User: An arginine on one of this target's helices meets both an acidic side chain and the backbone of my 67-residue minibinder. The target is a SnoaL-like domain-containing protein from Chromobacterium.

Target sequence: MLAAEVEYLYAHYCEALDEGRIDHWPSFFVDASLYRITTRDNLERDMPLSLVLCKGQAMIRDRALALQKTVMYRNRCQRRMLSGIRVVDGDVDGEGMKTRASFLVYESVGDEPTRLLASGCAHDVVVRQAGALKFKQRLLVIDASVMPDSLVFPI

Starting binder: GSEELREIQAIAQEVVELLRRRLGRDDLHVSVEEIDGVIIVFIYADDEIIFPYSKKELREFYEQLRR

The two are predicted to dock like this:
């Protein structure tokens, strides 16, 4: 029951982004939410840097709008794969349920071979809002120690 | 907004300079575009967009880099 609801949240999130429905991306988050992308190496520093940081729905919606205005080029397909989605701690009806998952994002552009765009671990907080699960936090920790080549769309 | 665009361009230039130093990436560049009334900041290398940012994201990024 709860496991099926968690699976549903992640599946629909990935599907929306894989299908290019960037305008739907903000709907997966609660109002007071956090979306953050960083690298594993960066998290271990004294002064960590977030490569992407959106505090709350206003910033998430602004990012979605910017991305909708940015994409005007060659056909491309992204595929998000998640594995090992698990509950670490907490409760969806309280402060939030902490989850962890491994992610891979592949990208194919035109006739070029499919390439691995990013890999890492998602450290999320999930809450129930109006009967549906939504993200209160997404912390995407990319495995690469260097800035990725291109990371335009959300993970 | 020409005044707002100028302000964002100034912040973006400081951000890219700080990123070059912090990450050791001399190949980073920045551009600020206004598309359909929306200001978007692009950080790029070798003609490939690495990250787009909204105005609010750019300001937040700037604050992180100054710490």
């Amino acid at each position: 029951m709860l496991a099926a609801e968690v699976e549903y949240l992640y599946a629909h999130y990935c599907e929306a982004l894989d299908e290019g429905r960037i305008d739907h991306w903000p709907s997966f988050f609660v109002d007071a939410s956090l979306y953050r992308i960083t690298t594993r190496d960066n998290l271990e520093r004294d002064m960590p840097l977030s490569l992407v940081l959106c505090k709350g729905q206003a910033m998430i919606r602004d990012r979605a709008l910017a991305l909708q205005k940015t994409v005007m080029y060659r056909n491309r397909c992204q595929r998000r794969m998640l594995s090992g989605i698990r509950v670490v701690d907490g409760d969806v009806d309280g402060e939030g349920m902490k989850t962890r998952a491994s992610f891979l994002v592949y990208e194919s552009v035109g006739d070029e071979p499919t390439r691995l765009l990013a890999s890492g671990c998602a450290h999320d907080v999930v809450v129930r809002q109006a009967g549906a699960l939504k993200f209160k936090q997404r912390l995407l920790v990319i495995d690469a120690s260097v800035m990725p080549d291109s990371l335009v769309f959300p993970i | 907004g020409s005044e707002e665009l100028r302000e964002i361009q100034a912040i973006a230039q400081e951000v890219v300079e700080l990123l070059r130093r912090r990450l050791g990436r001399d190949d980073l560049h920045v551009s600020v575009e206004e598309i359909d009334g929306v200001i978007i900041v692009f950080i790029y290398a070798d003609d490939e967009i690495i990250f787009p940012y909204s105005k609010k994201e750019l300001r937040e990024f700037y604050e992180q880099l100054r710490r």

How do they fit together?

Advisor: That arginine is target Arg63. The binder's third strand pairs with the target loop around Leu151, its second helix lies across target Leu49 to Arg63, and its first two strands reach target Lys69. Every structure and binding outcome here is computed, with nothing measured.

User: Does Ile35→Ala/Tyr53→Thr make a better or worse binder?

Advisor: A far worse one, by prediction. Ile35 rests against target Lys69 and Tyr53 hydrogen-bonds to the backbone of target Leu51. Both replacements are shorter and may fall out of reach, but no reliable pose emerges to show which matters.

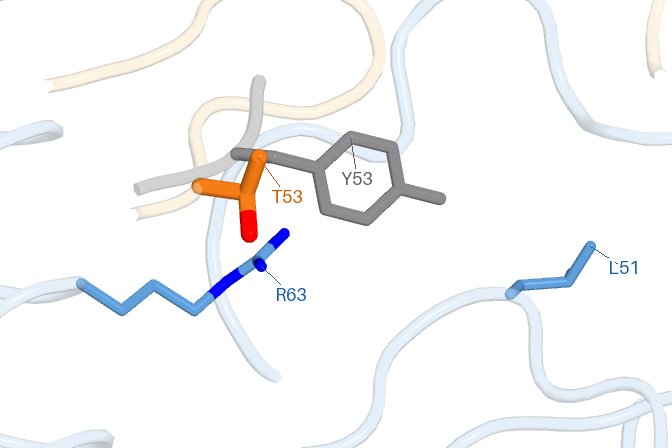
Tyr53→Thr near target Leu51 and Arg63, with the old side chain gray, the new one orange and target residues blue. Each close-up shows one of several predicted models, with close polar atoms joined by dashes; some don't hold up in repeat predictions, and the text doesn't count them.

User: Is Glu48→Lys likely to hurt the interaction?

Advisor: Yes, it likely does. This third-strand position shifts from target Ser150 to Asp149, while its neighbours lose backbone hydrogen bonds to target Ser150 and Leu151. Approaching an acid apparently cannot repay the disturbed strand pairing.

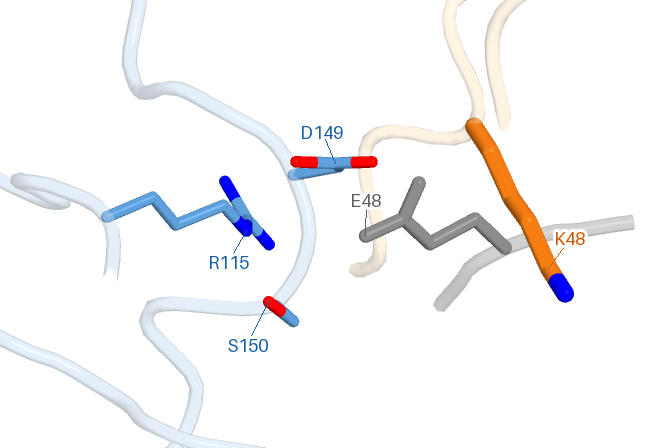
Glu48→Lys beside target Arg115, Asp149 and Ser150.

User: Does Ser54→Val render the binder less effective?

Advisor: Yes, it is predicted to be far less effective. Ser54, in the loop before the second helix, touches target Asp62, whereas the variant has no trustworthy placement. A purely greasy side chain may suit that acidic neighbour poorly.

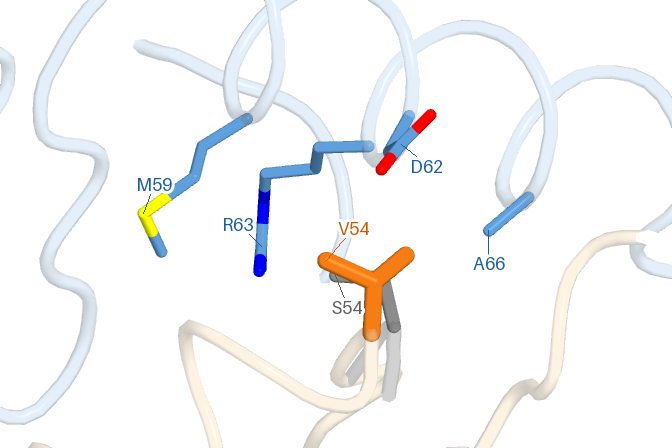
Ser54→Val near target Asp62 and Arg63.

User: Does Arg22→His/Glu57→Arg hold the target more firmly than the incumbent, the best design so far?

Advisor: No, far less firmly in the prediction, with no dependable pose. First-helix Arg22 hydrogen-bonds to target Met47's backbone, and second-helix Glu57 forms a salt bridge with target Arg63. Charge repulsion at 57 is a plausible cause, though histidine's shorter reach could contribute.

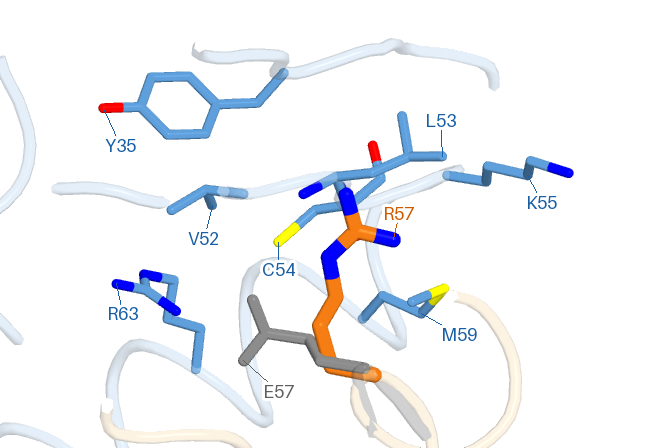
Glu57→Arg laid onto the earlier pose, near target Cys54, Met59 and Arg63.

User: Would you expect Asp36→Tyr to destabilise the complex?

Advisor: Yes, I expect severe destabilisation. Asp36, in the loop between the first two strands, pairs with target Lys69. Tyrosine cannot supply that negative charge, which may explain why the variant finds no convincing position.

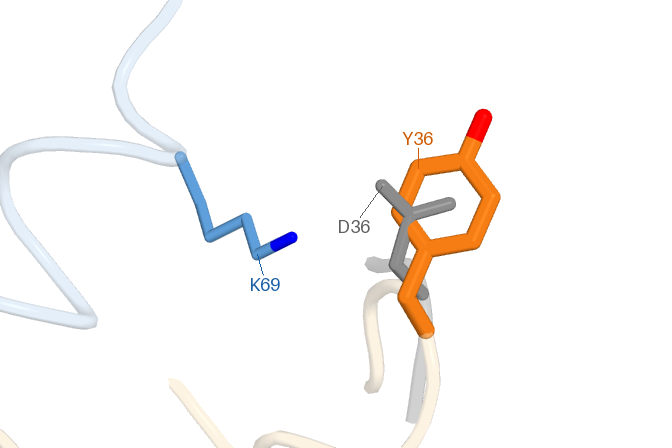
Asp36→Tyr beside target Lys69.

User: Is Ile50→Val/Glu57→Lys enhancing, neutral or detrimental for predicted affinity?

Advisor: Strongly detrimental, and the modelled pose is unreliable. Ile50 bonds to target Leu151 through its backbone, which valine could also do. Suspicion therefore falls on lysine facing target Arg63, although neither swap is isolated.

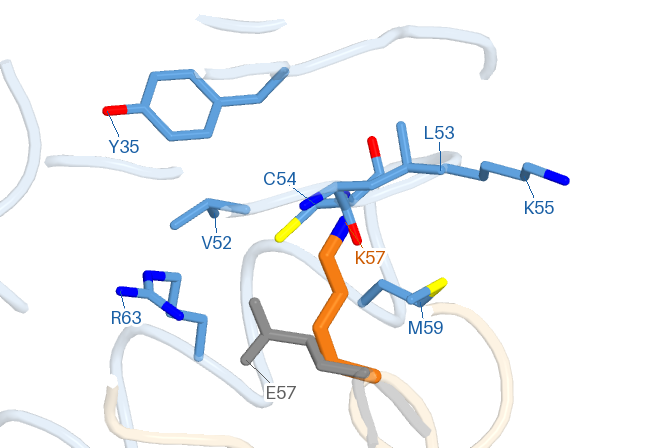
Glu57→Lys laid onto the earlier pose, near target Cys54, Met59 and Arg63.

User: Is the binder better or worse with Ser54→Thr/Phe61→Leu?

Advisor: Better by prediction, so this becomes the incumbent. Thr54 keeps target Asp62 and adds Arg63, while second-helix Leu61 covers target Leu49 as phenylalanine does. Binder Arg22 and Arg67 also gain contacts, though the hydrogen bond to target Ser150 goes. Threonine is shaped like valine but retains a hydroxyl, suggesting that polarity matters at 54. Still, the swaps share the credit.

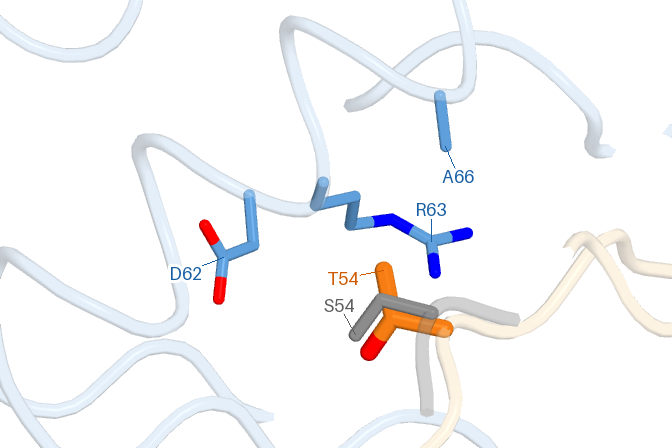
Ser54→Thr beside target Asp62, Arg63 and Ala66.

User: Might Ile50→Ser harm the interaction?

Advisor: Yes, the predicted harm is large. In the incumbent, Ile50 lies against target Met147 and pairs with Leu151's backbone; serine makes no lasting contact. A hydrophobic, strand-favouring side chain probably holds this backbone in place.

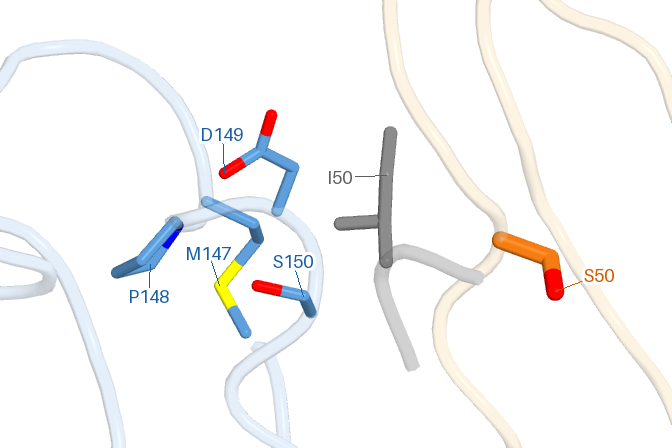
Ile50→Ser near target Met147, Pro148 and Ser150.

User: Is the binder less effective with Ile49→Asp/Glu57→Asp?

Advisor: Yes, computed to be much less effective, with no credible pose. Third-strand Ile49 nestles among target Met72, Tyr73 and Val152, an unwelcoming place for a charge. Asp57 stays acidic but may be too short for target Arg63. Either could be responsible.

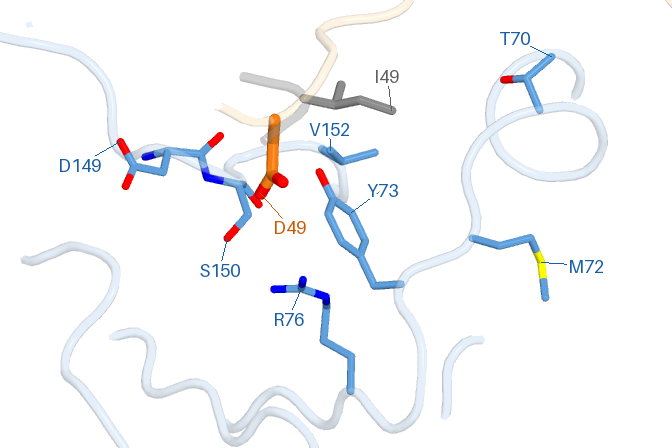
Ile49→Asp near target Met72, Tyr73 and Val152.

User: Does Ile35→Phe/Gln64→Glu grip more firmly than the incumbent?

Advisor: No, the modelled grip is looser. Phe35 still meets target Lys69. In the second helix, Glu64 keeps glutamine's bond to target Ser50's backbone and adds one to its side chain, but leaves target Leu49. Binder Arg67 also loses its bond to target Pro48. The extra polar contact apparently falls short of compensating.

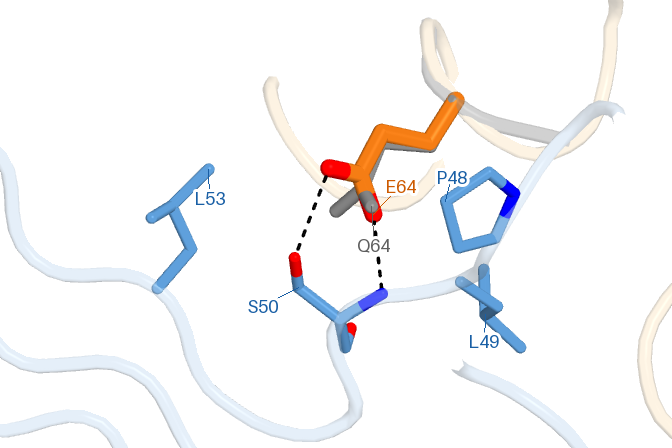
Gln64→Glu near target Pro48, Leu49 and Ser50.

User: Should Glu60→Tyr destabilise the complex?

Advisor: No, stability likely stays about the same, and the incumbent remains. This second-helix position trades a salt bridge with target Lys55 for ring contacts with target Leu53, Lys55 and Met59, seemingly an even exchange.

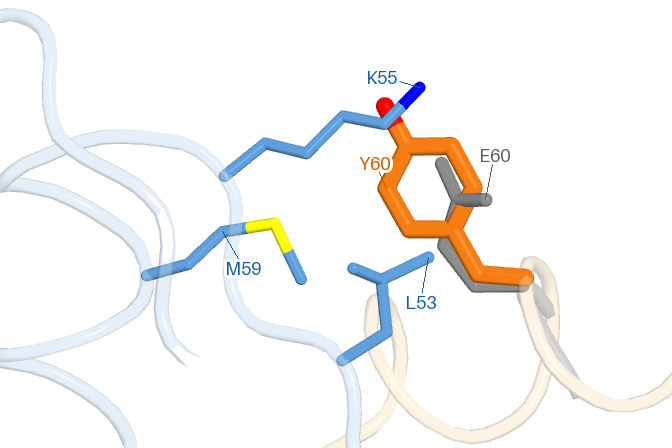
Glu60→Tyr beside target Leu53, Lys55 and Met59.

User: How would you classify the effect of Val38→Met on predicted affinity?

Advisor: Enhancing, and it joins the incumbent. From the second strand, valine touches target Leu65, Ala66 and Lys69; methionine keeps these and reaches Asp62. Its flexible length probably fits along that helix better. Binder Ile49 also regains its bond to target Ser150, and binder Leu23 picks up target Val146.

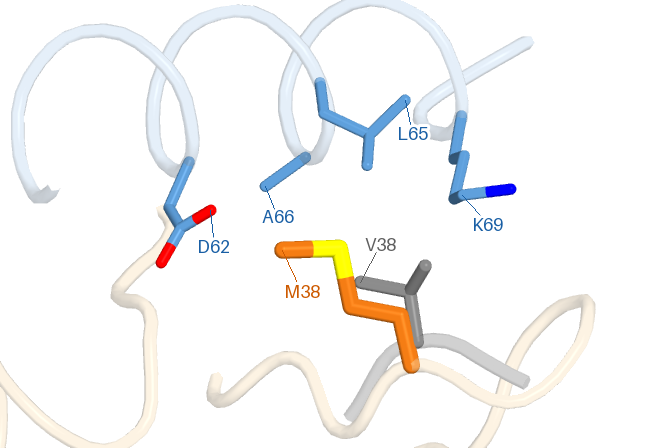
Val38→Met against target Asp62, Leu65, Ala66 and Lys69.

User: Does Lys56→Tyr give a better or a worse binder?

Advisor: A worse one, as modelled. This second-helix position keeps target Met59 and adds Asp62, so local contacts don't explain the decline. Farther off, binder Glu48 loses the incumbent's salt bridge to target Arg115, and binder Leu23 leaves target Val146.

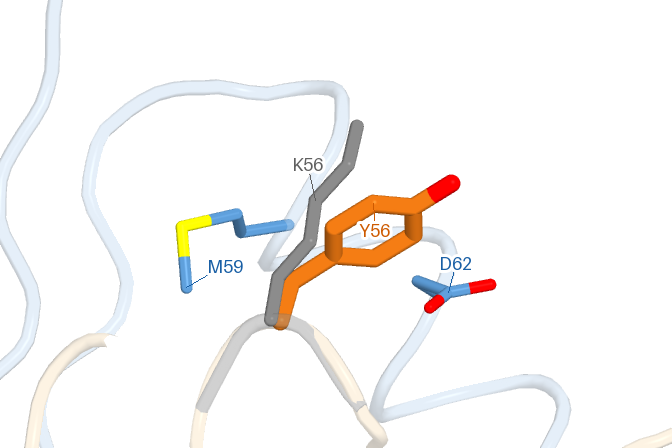
Lys56→Tyr beside target Met59 and Asp62.

User: Is Met38→His likely to hurt?

Advisor: Yes, it is predicted to. Histidine retains target Leu65 and Lys69 but gives up Asp62 and Ala66, and binder Leu23 slips off target Val146 and Met147. A rigid polar ring seems unable to follow the helix as methionine does.

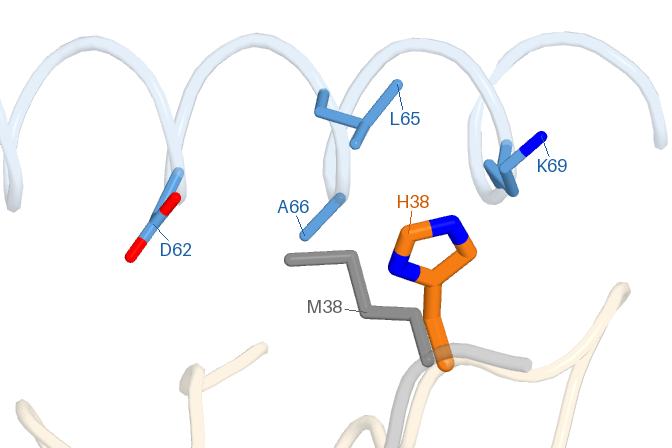
Met38→His near target Asp62, Leu65, Ala66 and Lys69.

User: Does Arg25→Pro reduce the binder's effectiveness?

Advisor: Yes, by prediction. Arg25, in the loop after the first helix, only grazes target Val146 and Met147, and proline has no consistent contact. That small loss explains little, but proline may reshape the loop, since nearby Leu23 also leaves target Val146.

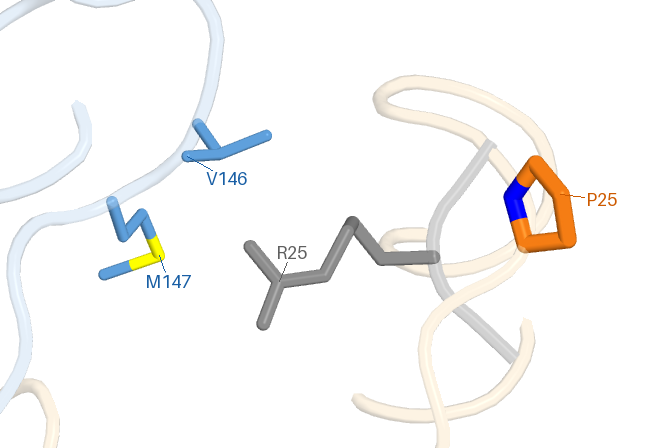
Arg25→Pro near target Val146 and Met147.

User: Is the target held more firmly with Gln64→Phe than by the incumbent?

Advisor: No, less firmly in the model. Phenylalanine touches target Met47, Pro48 and Leu49 but cannot make glutamine's hydrogen bond to target Ser50's backbone. Glutamine may suit this spot because it combines that bond with cover for target Leu49.

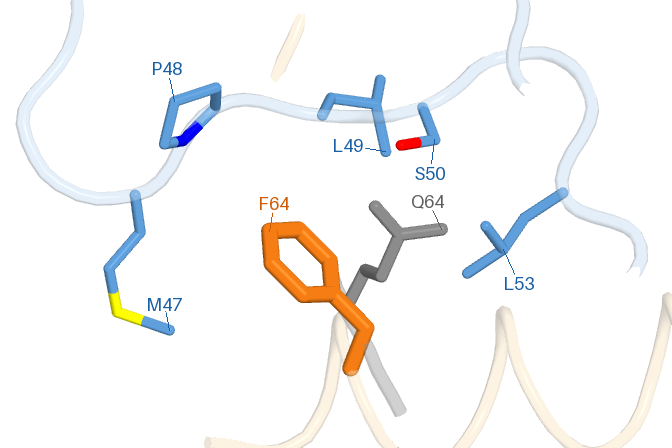
Gln64→Phe beside target Met47, Pro48, Leu49 and Ser50.

User: Do you expect Leu23→Met/Leu28→Val to destabilise the complex?

Advisor: Yes, it is likely destabilised. First-helix Leu23 sits against target Val146 and Met147, whereas methionine merely brushes Met147. On the first strand, Val28 loses leucine's faint touch on that same residue. Together they appear to thin a hydrophobic patch.

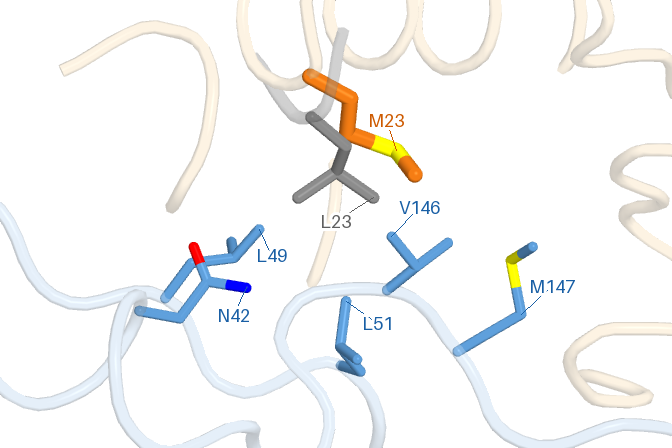
Leu23→Met near target Leu51, Val146 and Met147.

User: Is Ile35→Met/Glu57→Arg enhancing, neutral or detrimental?

Advisor: Predicted to be strongly detrimental, with no settled pose. Ile35 now scarcely reaches target Lys69, while Glu57 still pairs with target Arg63. Charge reversal is again the likelier cause, though it comes with another swap.

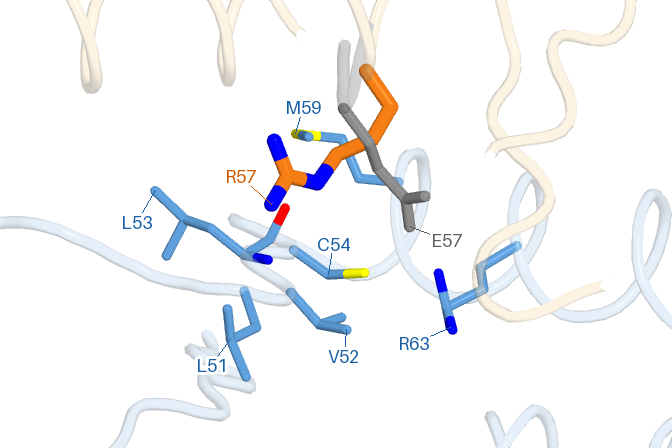
Glu57→Arg near target Cys54, Met59 and Arg63.

User: Does Ile49→Leu/Pro52→Leu make the binder better or worse?

Advisor: Better, according to the prediction, and both swaps are kept. Binder Leu49 retains target Ser150 and Val152 but gives up Met72 and Tyr73. Further along the third strand, Leu52 preserves proline's backbone bond to target Arg63 and its contacts with Leu67 and Val152, then adds Thr70. Fuller packing there may help, but the contributions cannot be separated.

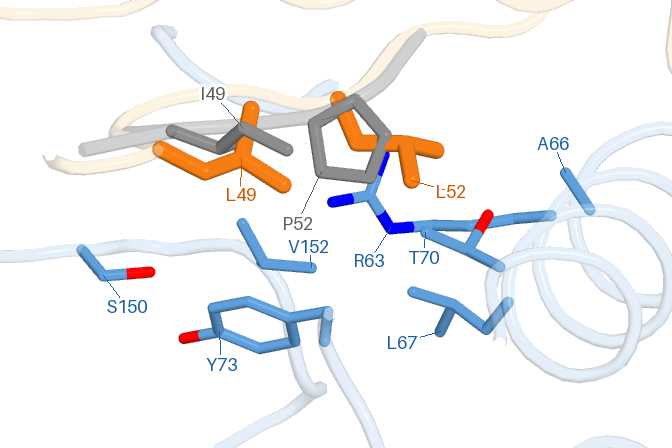
Pro52→Leu and Ile49→Leu near target Arg63, Leu67, Thr70, Ser150 and Val152.

User: Which design comes out best, and what does this target want?

Advisor: The best carries Val38→Met/Ile49→Leu/Pro52→Leu/Ser54→Thr/Phe61→Leu. It is predicted to bind far better than the start, with a confidently modelled interface.

Final binder: GSEELREIQAIAQEVVELLRRRLGRDDLHVSVEEIDGMIIVFIYADDELIFLYTKKELRELYEQLRR

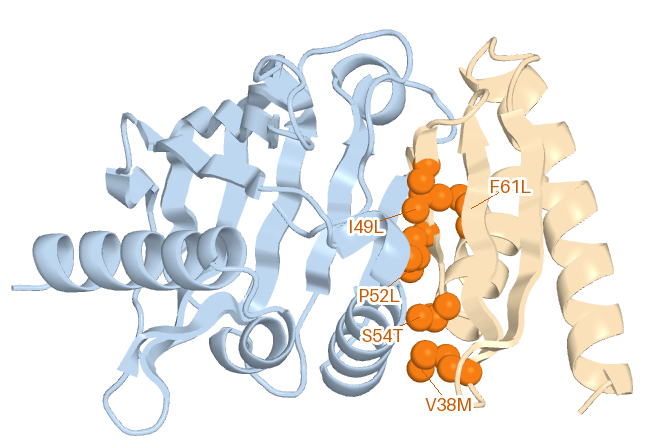
The whole final complex, target pale blue and binder pale orange, with side chains that differ from the start as orange spheres.

The predictions favor a hydrophobic strand at binder positions 49 to 52, its backbone bonded to target Ser150, Leu151 and Arg63. Around it, they favor flexible methionine at 38 along the target helix, leucine at 23 against target Met147, and hydrophobic residues at 61 and 65 over target Leu49.

The preferred polar contacts are binder Asp36 with target Lys69, Glu48 with target Arg115, and Glu57 with target Arg63, although 57 never changes alone. A small hydroxyl side chain suits 54, and glutamine suits 64. Position 60 accepts either glutamate or tyrosine.

The predictions argue against positive charge at 48 and probably 57, serine at 50, valine at 54, proline at 25, and aromatic rings at 36, 38, 56 or 64. They favor added packing that leaves the strand pairing and key salt bridges intact.